A binder to this site on a bacterial type I site-specific deoxyribonuclease faced a mixed chemical problem. Nonpolar side chains lay among acidic and basic ones, spread over helices, strands and loops, so covering the greasy surface risked burying a charge without a partner. The structures and binding effects described here were inferred by computation and were not observed in experiments.

Target sequence: MERCRISLRSTHTTSPRLVAECVGRKMDSIDKHSLSERDICTKFITPAIVGAGWDVQLQVREEVTFTDGRVIVKGRSTSRGPKKRADYVLYHKPGMPLAVVEAKDNTHSVGDGMQQALAYSHQDCLDVPFAFSSNSDGFLIHDRTGTFPHKEFEVSLDQFPTPKDLWDRNLRWRGINEQAEEIVESDF

The starting design, a 64-residue minibinder: MRRKIKLSKTTAFELLNMIQNYQRSQQRNEDGDHPFFDIDRIKSLYGEERVDRALEVLRARKRR

Here is the predicted structure of the unmutated complex.
Amino acid sequence: MERCRISLRSTHTTSPRLVAECVGRKMDSIDKHSLSERDICTKFITPAIVGAGWDVQLQVREEVTFTDGRVIVKGRSTSRGPKKRADYVLYHKPGMPLAVVEAKDNTHSVGDGMQQALAYSHQDCLDVPFAFSSNSDGFLIHDRTGTFPHKEFEVSLDQFPTPKDLWDRNLRWRGINEQAEEIVESDF
Amino acid sequence: MRRKIKLSKTTAFELLNMIQNYQRSQQRNEDGDHPFFDIDRIKSLYGEERVDRALEVLRARKRR
């Protein structure tokens, strides 16, 4: 919503038209249906991820390109599969991905990105245990680790999982806890 | 050089996760656009001796 009047620089009150603009009306709320997918990410999804404690500098990458790692061998040349692009990849630290998030604008349902998120999370692609889909009303979560009570469920924007929670679940899923005990006591 | 450097539990978890990601990526033919680090990068972060020890631990468990 923009400021409405020509002389609106004055922030004073009052007249129905002057202040009309300004204005405790339904025009004070953002109409999500009119926002682009990029706006949805900027205004709702990224803030929800950051609000859950993810470090946007080290733990969040946006518009991540990758291939599924398959090599197509034919004749004397090899080639990779087509490039793909995830809206978000979430990391414990660089080199340790945990999740993919796919965004849609608000004309879609919250889960409309889930098939794409699942494809990107697959072991042939990013090989991460968590896939998320969002249209800014919340997140649909698909949990491959089996450590949440339900394999697939929705949460509100303020209930996005924390980095520590997903990392701990990933460690259980990968079976790393037991292996770590064998190397912690080594003399290096 | 002989320093007694213990790995914290946190560091051990991270090292093992990186090595497992690397090993799984090799099974799928490595992709330079993947977010995984290659073995040389992992060795530069943790030192060759720690990485070699972790590889031994992972290989021994796989043979069971």

Each variant was compared with the baseline, the best design up to that point. Replaced residues always belong to the binder, and the partners they touched belong to the target.

## Variant 1: position 14

The replacement was Glu14 to Ile, in the first helix. Glu14 had formed a salt bridge with Lys93 and a hydrogen bond with His92, and rested against Met96 and Trp167. In the prediction, this hurt binding badly. No reliable pose emerged, probably because isoleucine could supply neither polar interaction.

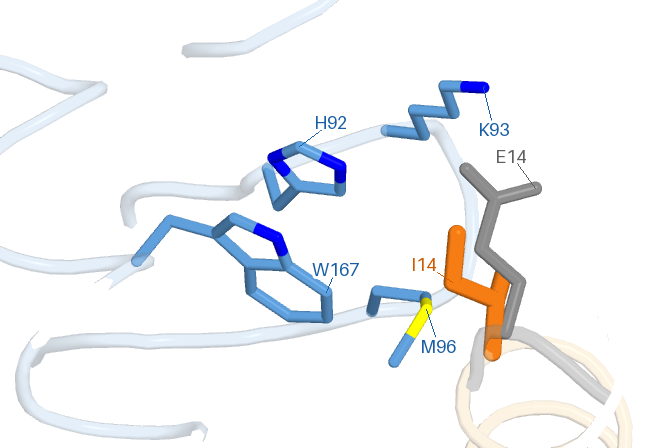
Glu14 to Ile beside target His92, Lys93, Met96 and Trp167, with the old side chain gray, the new one orange and the target's residues blue. Only one of the repeated predictions is pictured each time, with dashes for its possible hydrogen bonds; the description keeps to bonds found in a majority of the models.

## Variant 2: positions 9, 14 and 36

This variant combined Lys9 to Gln, Glu14 to Arg and Phe36 to Tyr. Lys9 had paired with Glu181, Glu14 with Lys93, and Phe36 had lain against Pro97. Predicted affinity came back sharply down, and the binder could not be placed with confidence. Arginine near Lys93 plausibly turned attraction into repulsion, though the other replacements may have contributed.

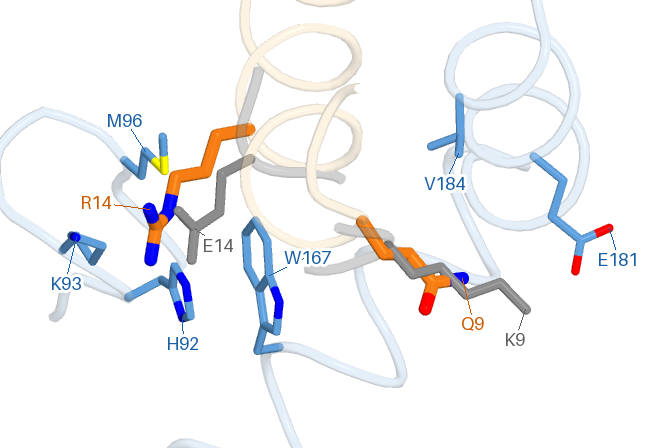
Glu14 to Arg and Lys9 to Gln, with target His92, Lys93, Met96, Trp167 and Glu181.

## Variant 3: position 21

Asn21 to Glu altered a first-helix residue that only grazed Gly95, Met96, Pro97 and Arg174. Built from the baseline, this variant was computed to be a much weaker binder, with no dependable pose. Such faint contacts did not explain the loss, although a charge beside the nonpolar Met96 and Pro97 may have been costly to shield from water.

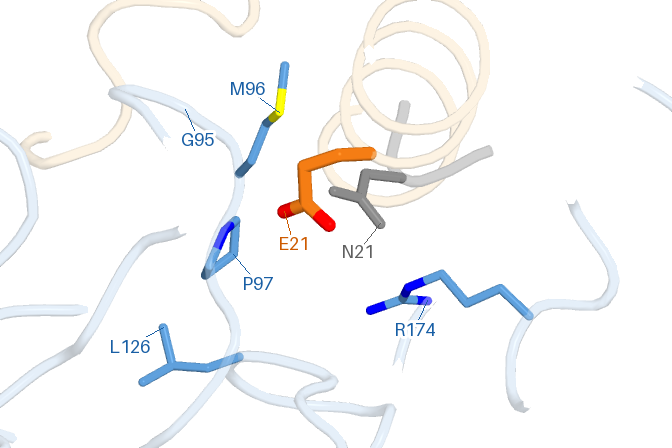
Asn21 to Glu near target Gly95, Met96, Pro97 and Arg174.

## Variant 4: positions 5, 33 and 58

The replacements were Ile5 to Val, Asp33 to Val and Leu58 to Gln. Ile5 had packed and made a backbone hydrogen bond with Phe188, Asp33 had brushed the region around Thr67, and Leu58 had touched Gln179. Modelled binding roughly matched the baseline, which was retained. Gln58 hydrogen-bonded to Gln179, but the binder's Gln20 lost that partner and Val5 hardly reached Phe188, so gains and losses may have cancelled.

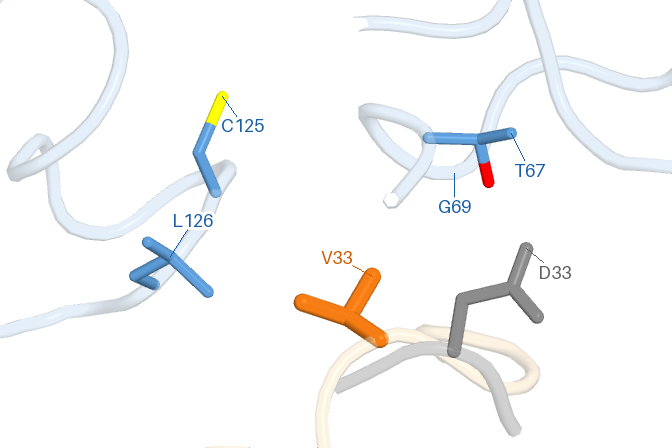
Asp33 to Val near target Thr67 and Gly69, with the old binder laid onto the new pose.

## Variant 5: positions 14, 24 and 35

Glu14 to Leu came with Arg24 to Ala and Pro35 to Asn. Glu14 had paired with Lys93, Arg24 with Asp127, and Pro35 had nestled against Tyr91, Pro97 and Leu126. Per the model, the set probably lowered affinity greatly, and no convincing complex formed. Blame could not be divided, but every variant lacking Glu14 had now fared badly.

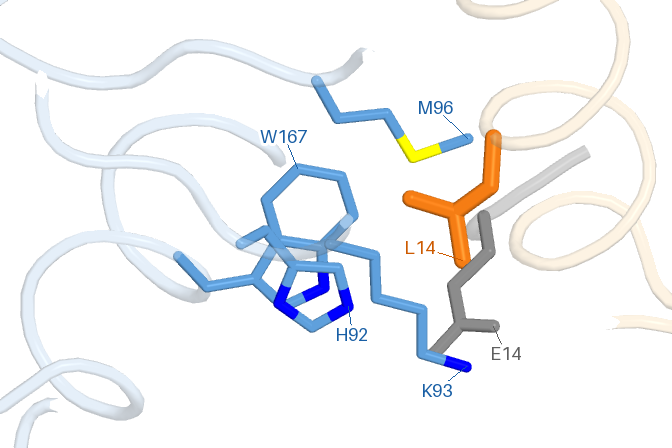
Glu14 to Leu with target His92, Lys93, Met96 and Trp167.

## Variant 6: positions 4, 24, 31 and 50

Here the replacements were Lys4 to Arg, Arg24 to His, Asp31 to Asn and Arg50 to Gln. Lys4 had skimmed Phe188 and Arg50 had leaned on it, while Arg24 and Asp31 had formed salt bridges with Asp127 and Arg80. Together they neither helped nor hurt predicted binding, and the baseline stayed. Both bridges vanished and Gln50 lost contact, but Arg4 reached Phe188 and His24 bonded to the Gln123 backbone. Those bridges were apparently dispensable when other contacts compensated.

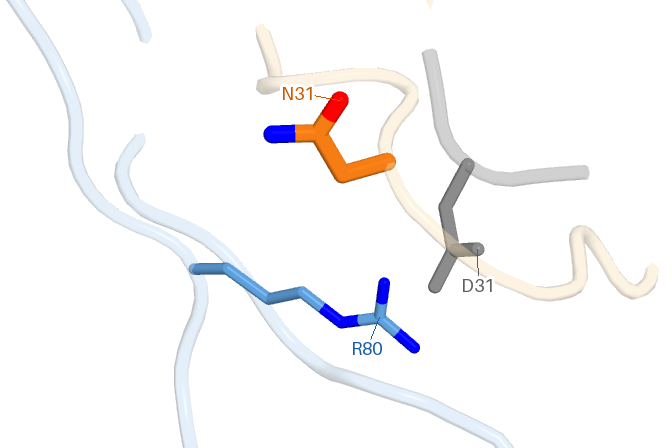
Asp31 to Asn beside target Arg80, with the old binder laid onto the new pose.

## Variant 7: position 57

Val57 to Tyr changed a third-helix residue that had packed against Glu182 and Ile183. The affinity prediction rose steeply, and this became the baseline. Tyr57 kept both contacts and added a hydrogen bond to Glu182, while the binder's Arg53 and Ala54 gained contacts with Phe188. Tyrosine likely suited this mixed patch by offering a ring to the nonpolar surface and a hydroxyl to the acid.

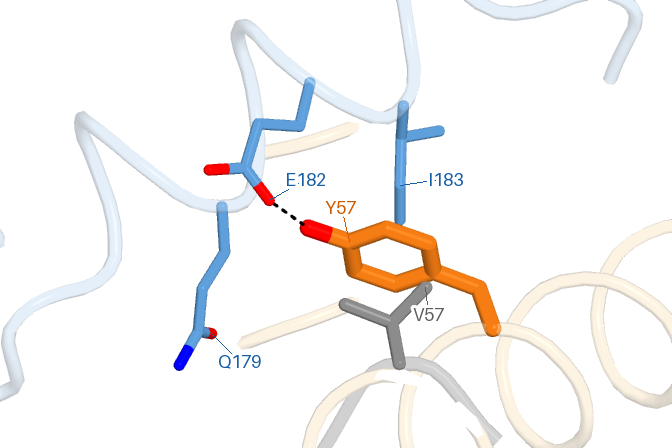
Val57 to Tyr against target Gln179, Glu182 and Ile183.

## Variant 8: positions 30, 36, 58 and 61

This variant carried Glu30 to Lys, Phe36 to Met, Leu58 to Tyr and Arg61 to Leu. Glu30 had touched Gly69, Phe36 had met Pro97 and Asp127, Leu58 had grazed Gln179, and the binder's Arg61 had bridged Glu178 and Glu182. It was predicted to be the weaker binder and was set aside. Lys30 and Met36 held no steady contact, Tyr58 gained nothing, and Leu61 kept only Gln179. Lost packing and lost charge pairing could both have mattered.

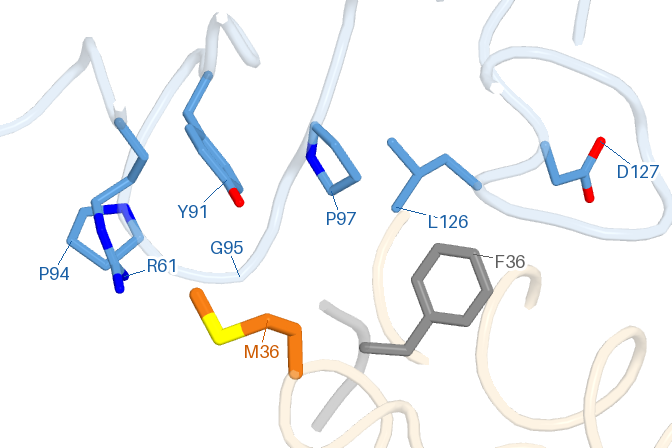
Phe36 to Met near target Tyr91, Pro97, Leu126 and Asp127.

## Variant 9: positions 30, 31 and 35

The long loop received Glu30 to Leu, Asp31 to Pro and Pro35 to Asn. Glu30 had rested on Gly69, Asp31 had brushed Gly69 and Arg80, and Pro35 had contacted Tyr91, Pro97 and Leu126. Computed binding outperformed the baseline, and all three were carried forward. Leu30 packed against Asp124, Pro31 against Thr67 and Arg80, and Asn35 hydrogen-bonded to Tyr91. Shedding acids near the target's aspartates and stiffening the loop with proline may have helped, but neither effect was isolated.

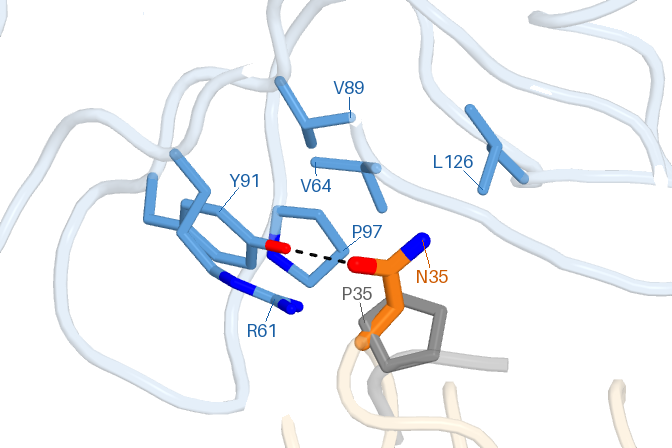
Pro35 to Asn among target Val89, Tyr91, Pro97 and Leu126.

## Variant 10: position 37

Phe37 to Ser replaced a loop residue that had covered Pro94 and Gly95. According to the model, this probably cut affinity severely, so Phe37 stayed. Ser37 found no lasting partner, and its binder neighbors Asn35 and Phe36 also lost packing. The broad ring had likely anchored the loop on a surface that serine was too small to cover.

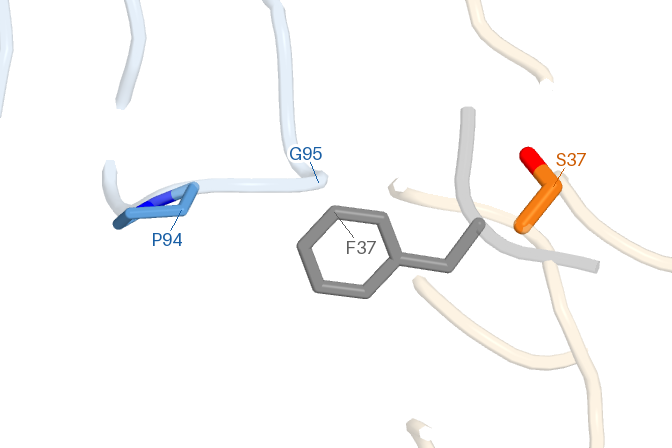
Phe37 to Ser over target Pro94 and Gly95.

## Variant 11: position 29

The replacement was Asn29 to Tyr, at a loop position whose backbone had hydrogen-bonded to Arg80. It hurt predicted binding and was dropped. The backbone bond survived, but the binder's Arg28 let go of Gln123, and Leu30 shifted from Asp124 to Arg80. The ring seemingly disturbed the loop without earning contacts of its own.

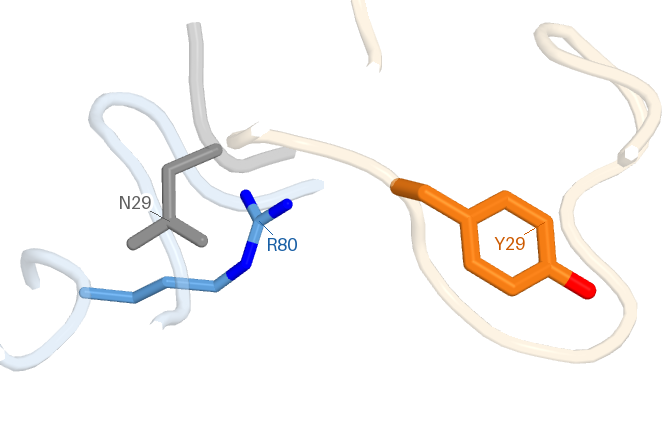
Asn29 to Tyr beside target Arg80, with the old binder laid onto the new pose.

## Variant 12: positions 4, 17, 35 and 57

Lys4 to Arg, Asn17 to Phe, Asn35 to Leu and Tyr57 to Ile were made together. Lys4 had paired with Asp187, Asn17 had touched Met96, Trp167 and Ile176, and Asn35 and Tyr57 had hydrogen-bonded to Tyr91 and Glu182. The affinity estimate fell far below the baseline, which stood. Phe17 extended its packing to Asn170 and Arg174, but the salt bridge and both hydrogen bonds disappeared. Those losses offered a likely explanation, leaving Phe17's own effect unresolved.

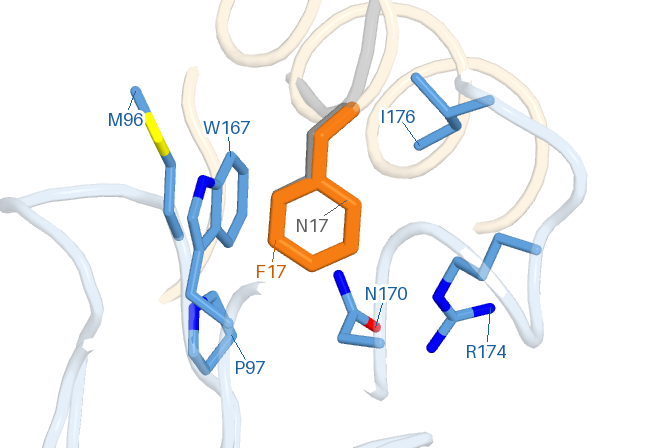
Asn17 to Phe among target Met96, Trp167, Asn170, Arg174 and Ile176.

## Variant 13: position 30

Leu30 to Ser changed the loop residue lying against Asp124. The resulting design was modelled as weaker than the baseline and was not kept. Ser30 bonded to the Gly69 backbone instead, while the binder's N-terminal segment lost contacts with Asp187 and Phe188. Leucine's packing may have helped to position the whole binder.

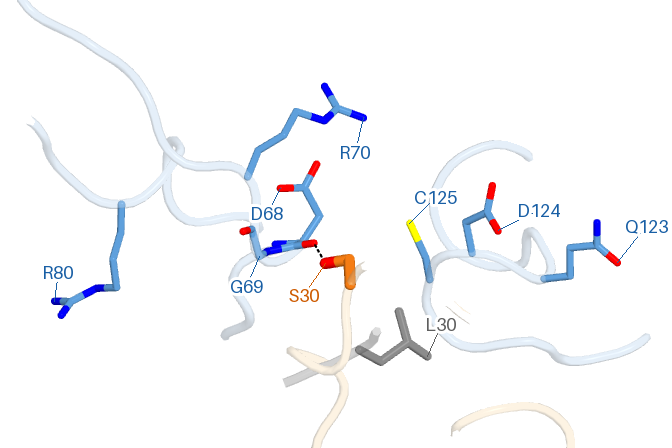
Leu30 to Ser near target Asp68, Gly69 and Asp124.

## Variant 14: positions 4, 9, 18 and 30

The replacements were Lys4 to Leu, Lys9 to Ala, Met18 to Leu and Leu30 to Phe. The lysines had paired with Asp187 and Glu181, Met18 had touched Met96, and Leu30 had touched Asp124. Predicted binding fell well short of the baseline, which was kept. Phe30 reached Thr67, Asp68, Lys84, Asp124 and Cys125, and Leu18 added Gly95, but both salt bridges were gone and the hold on Phe188 loosened. Wider packing apparently could not offset these losses.

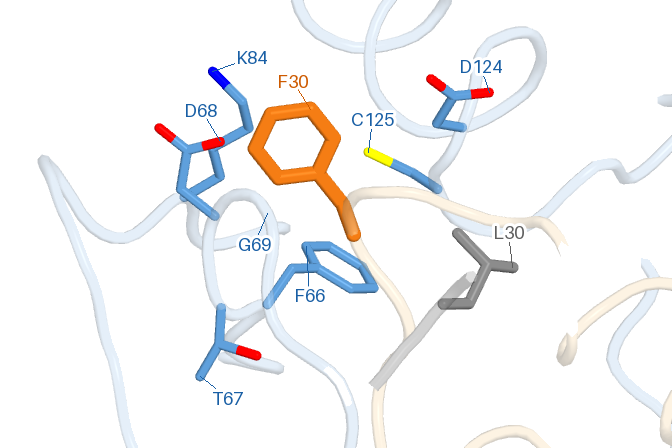
Leu30 to Phe among target Thr67, Asp68, Lys84, Asp124 and Cys125, with the old binder laid onto the new pose.

## Variant 15: positions 9, 13, 17 and 61

This variant joined Lys9 to Arg, Phe13 to Leu, Asn17 to Phe and Arg61 to Lys. Lys9 had paired with Glu181, and the binder's Arg61 with Glu178 and Glu182. Phe13 had contacted Leu171, Ile176 and Ala180, and Asn17 had met Met96, Trp167 and Ile176. Per the model, the combination probably boosted affinity, and it became the baseline.

Arg9 kept the salt bridge and hydrogen-bonded to Asn177, Leu13 preserved the nonpolar contacts, and Phe17 added Pro97 and Arg174. Lys61 lost its bridges. The smaller Leu13 may have made room for Phe17 one helical turn away, and unlike variant 12, this design retained Lys4, Asn35 and Tyr57. No single replacement could be credited.

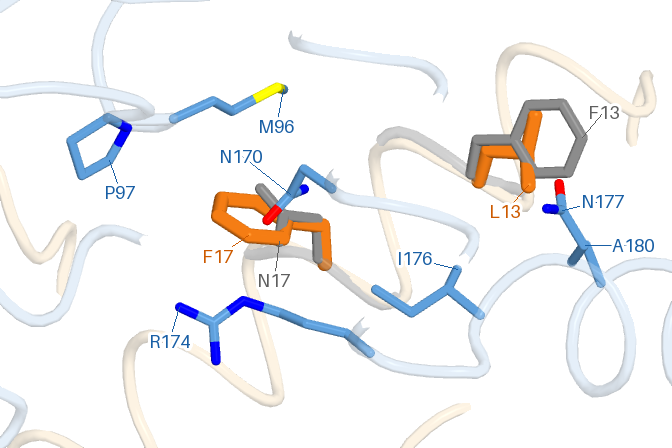
Asn17 to Phe and Phe13 to Leu, with target Met96, Pro97, Arg174, Ile176, Asn177 and Ala180.

## What the target asked of a binder

Variant 15 was the best design overall, predicted to bind far better than the start and with a confidently modelled interface. It combined the replacements from variants 7, 9 and 15.

Final sequence: MRRKIKLSRTTALELLFMIQNYQRSQQRNLPGDHNFFDIDRIKSLYGEERVDRALEYLRAKKRR

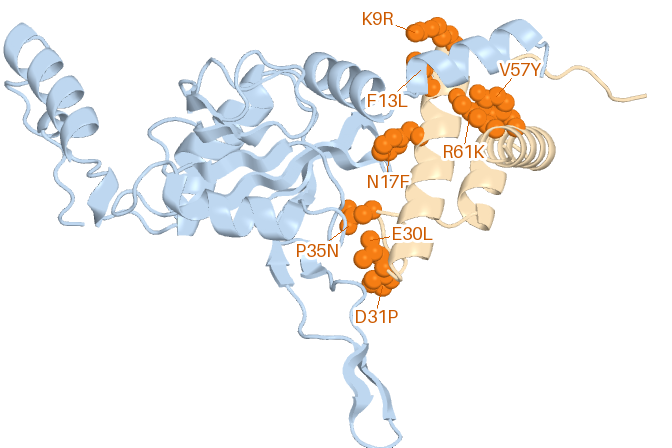
The final complex, with the target pale blue, the binder pale orange and side chains that differ from the start as orange spheres.

The predictions favored a first helix with nonpolar side chains at binder positions 13, 16 and 17, covering the target's surface around Met96, Trp167, Ile176 and Ala180. Single replacements gave the clearest support to Glu14 beside target His92 and Lys93, Phe37 over Pro94 and Gly95, and Tyr57 against Glu182 and Ile183. They also favored leucine over serine at position 30. Combined replacements suggested, less firmly, positive charges at binder positions 4 and 9 for target Asp187 and Glu181, and a hydrogen-bonding residue at 35 for Tyr91.

The predictions argued against glutamate at position 21, tyrosine at 29, a small polar residue at 37, and trading the polar contacts at 14 for nonpolar bulk. Added packing tended to accompany better predicted binding when the key polar partnerships stayed intact.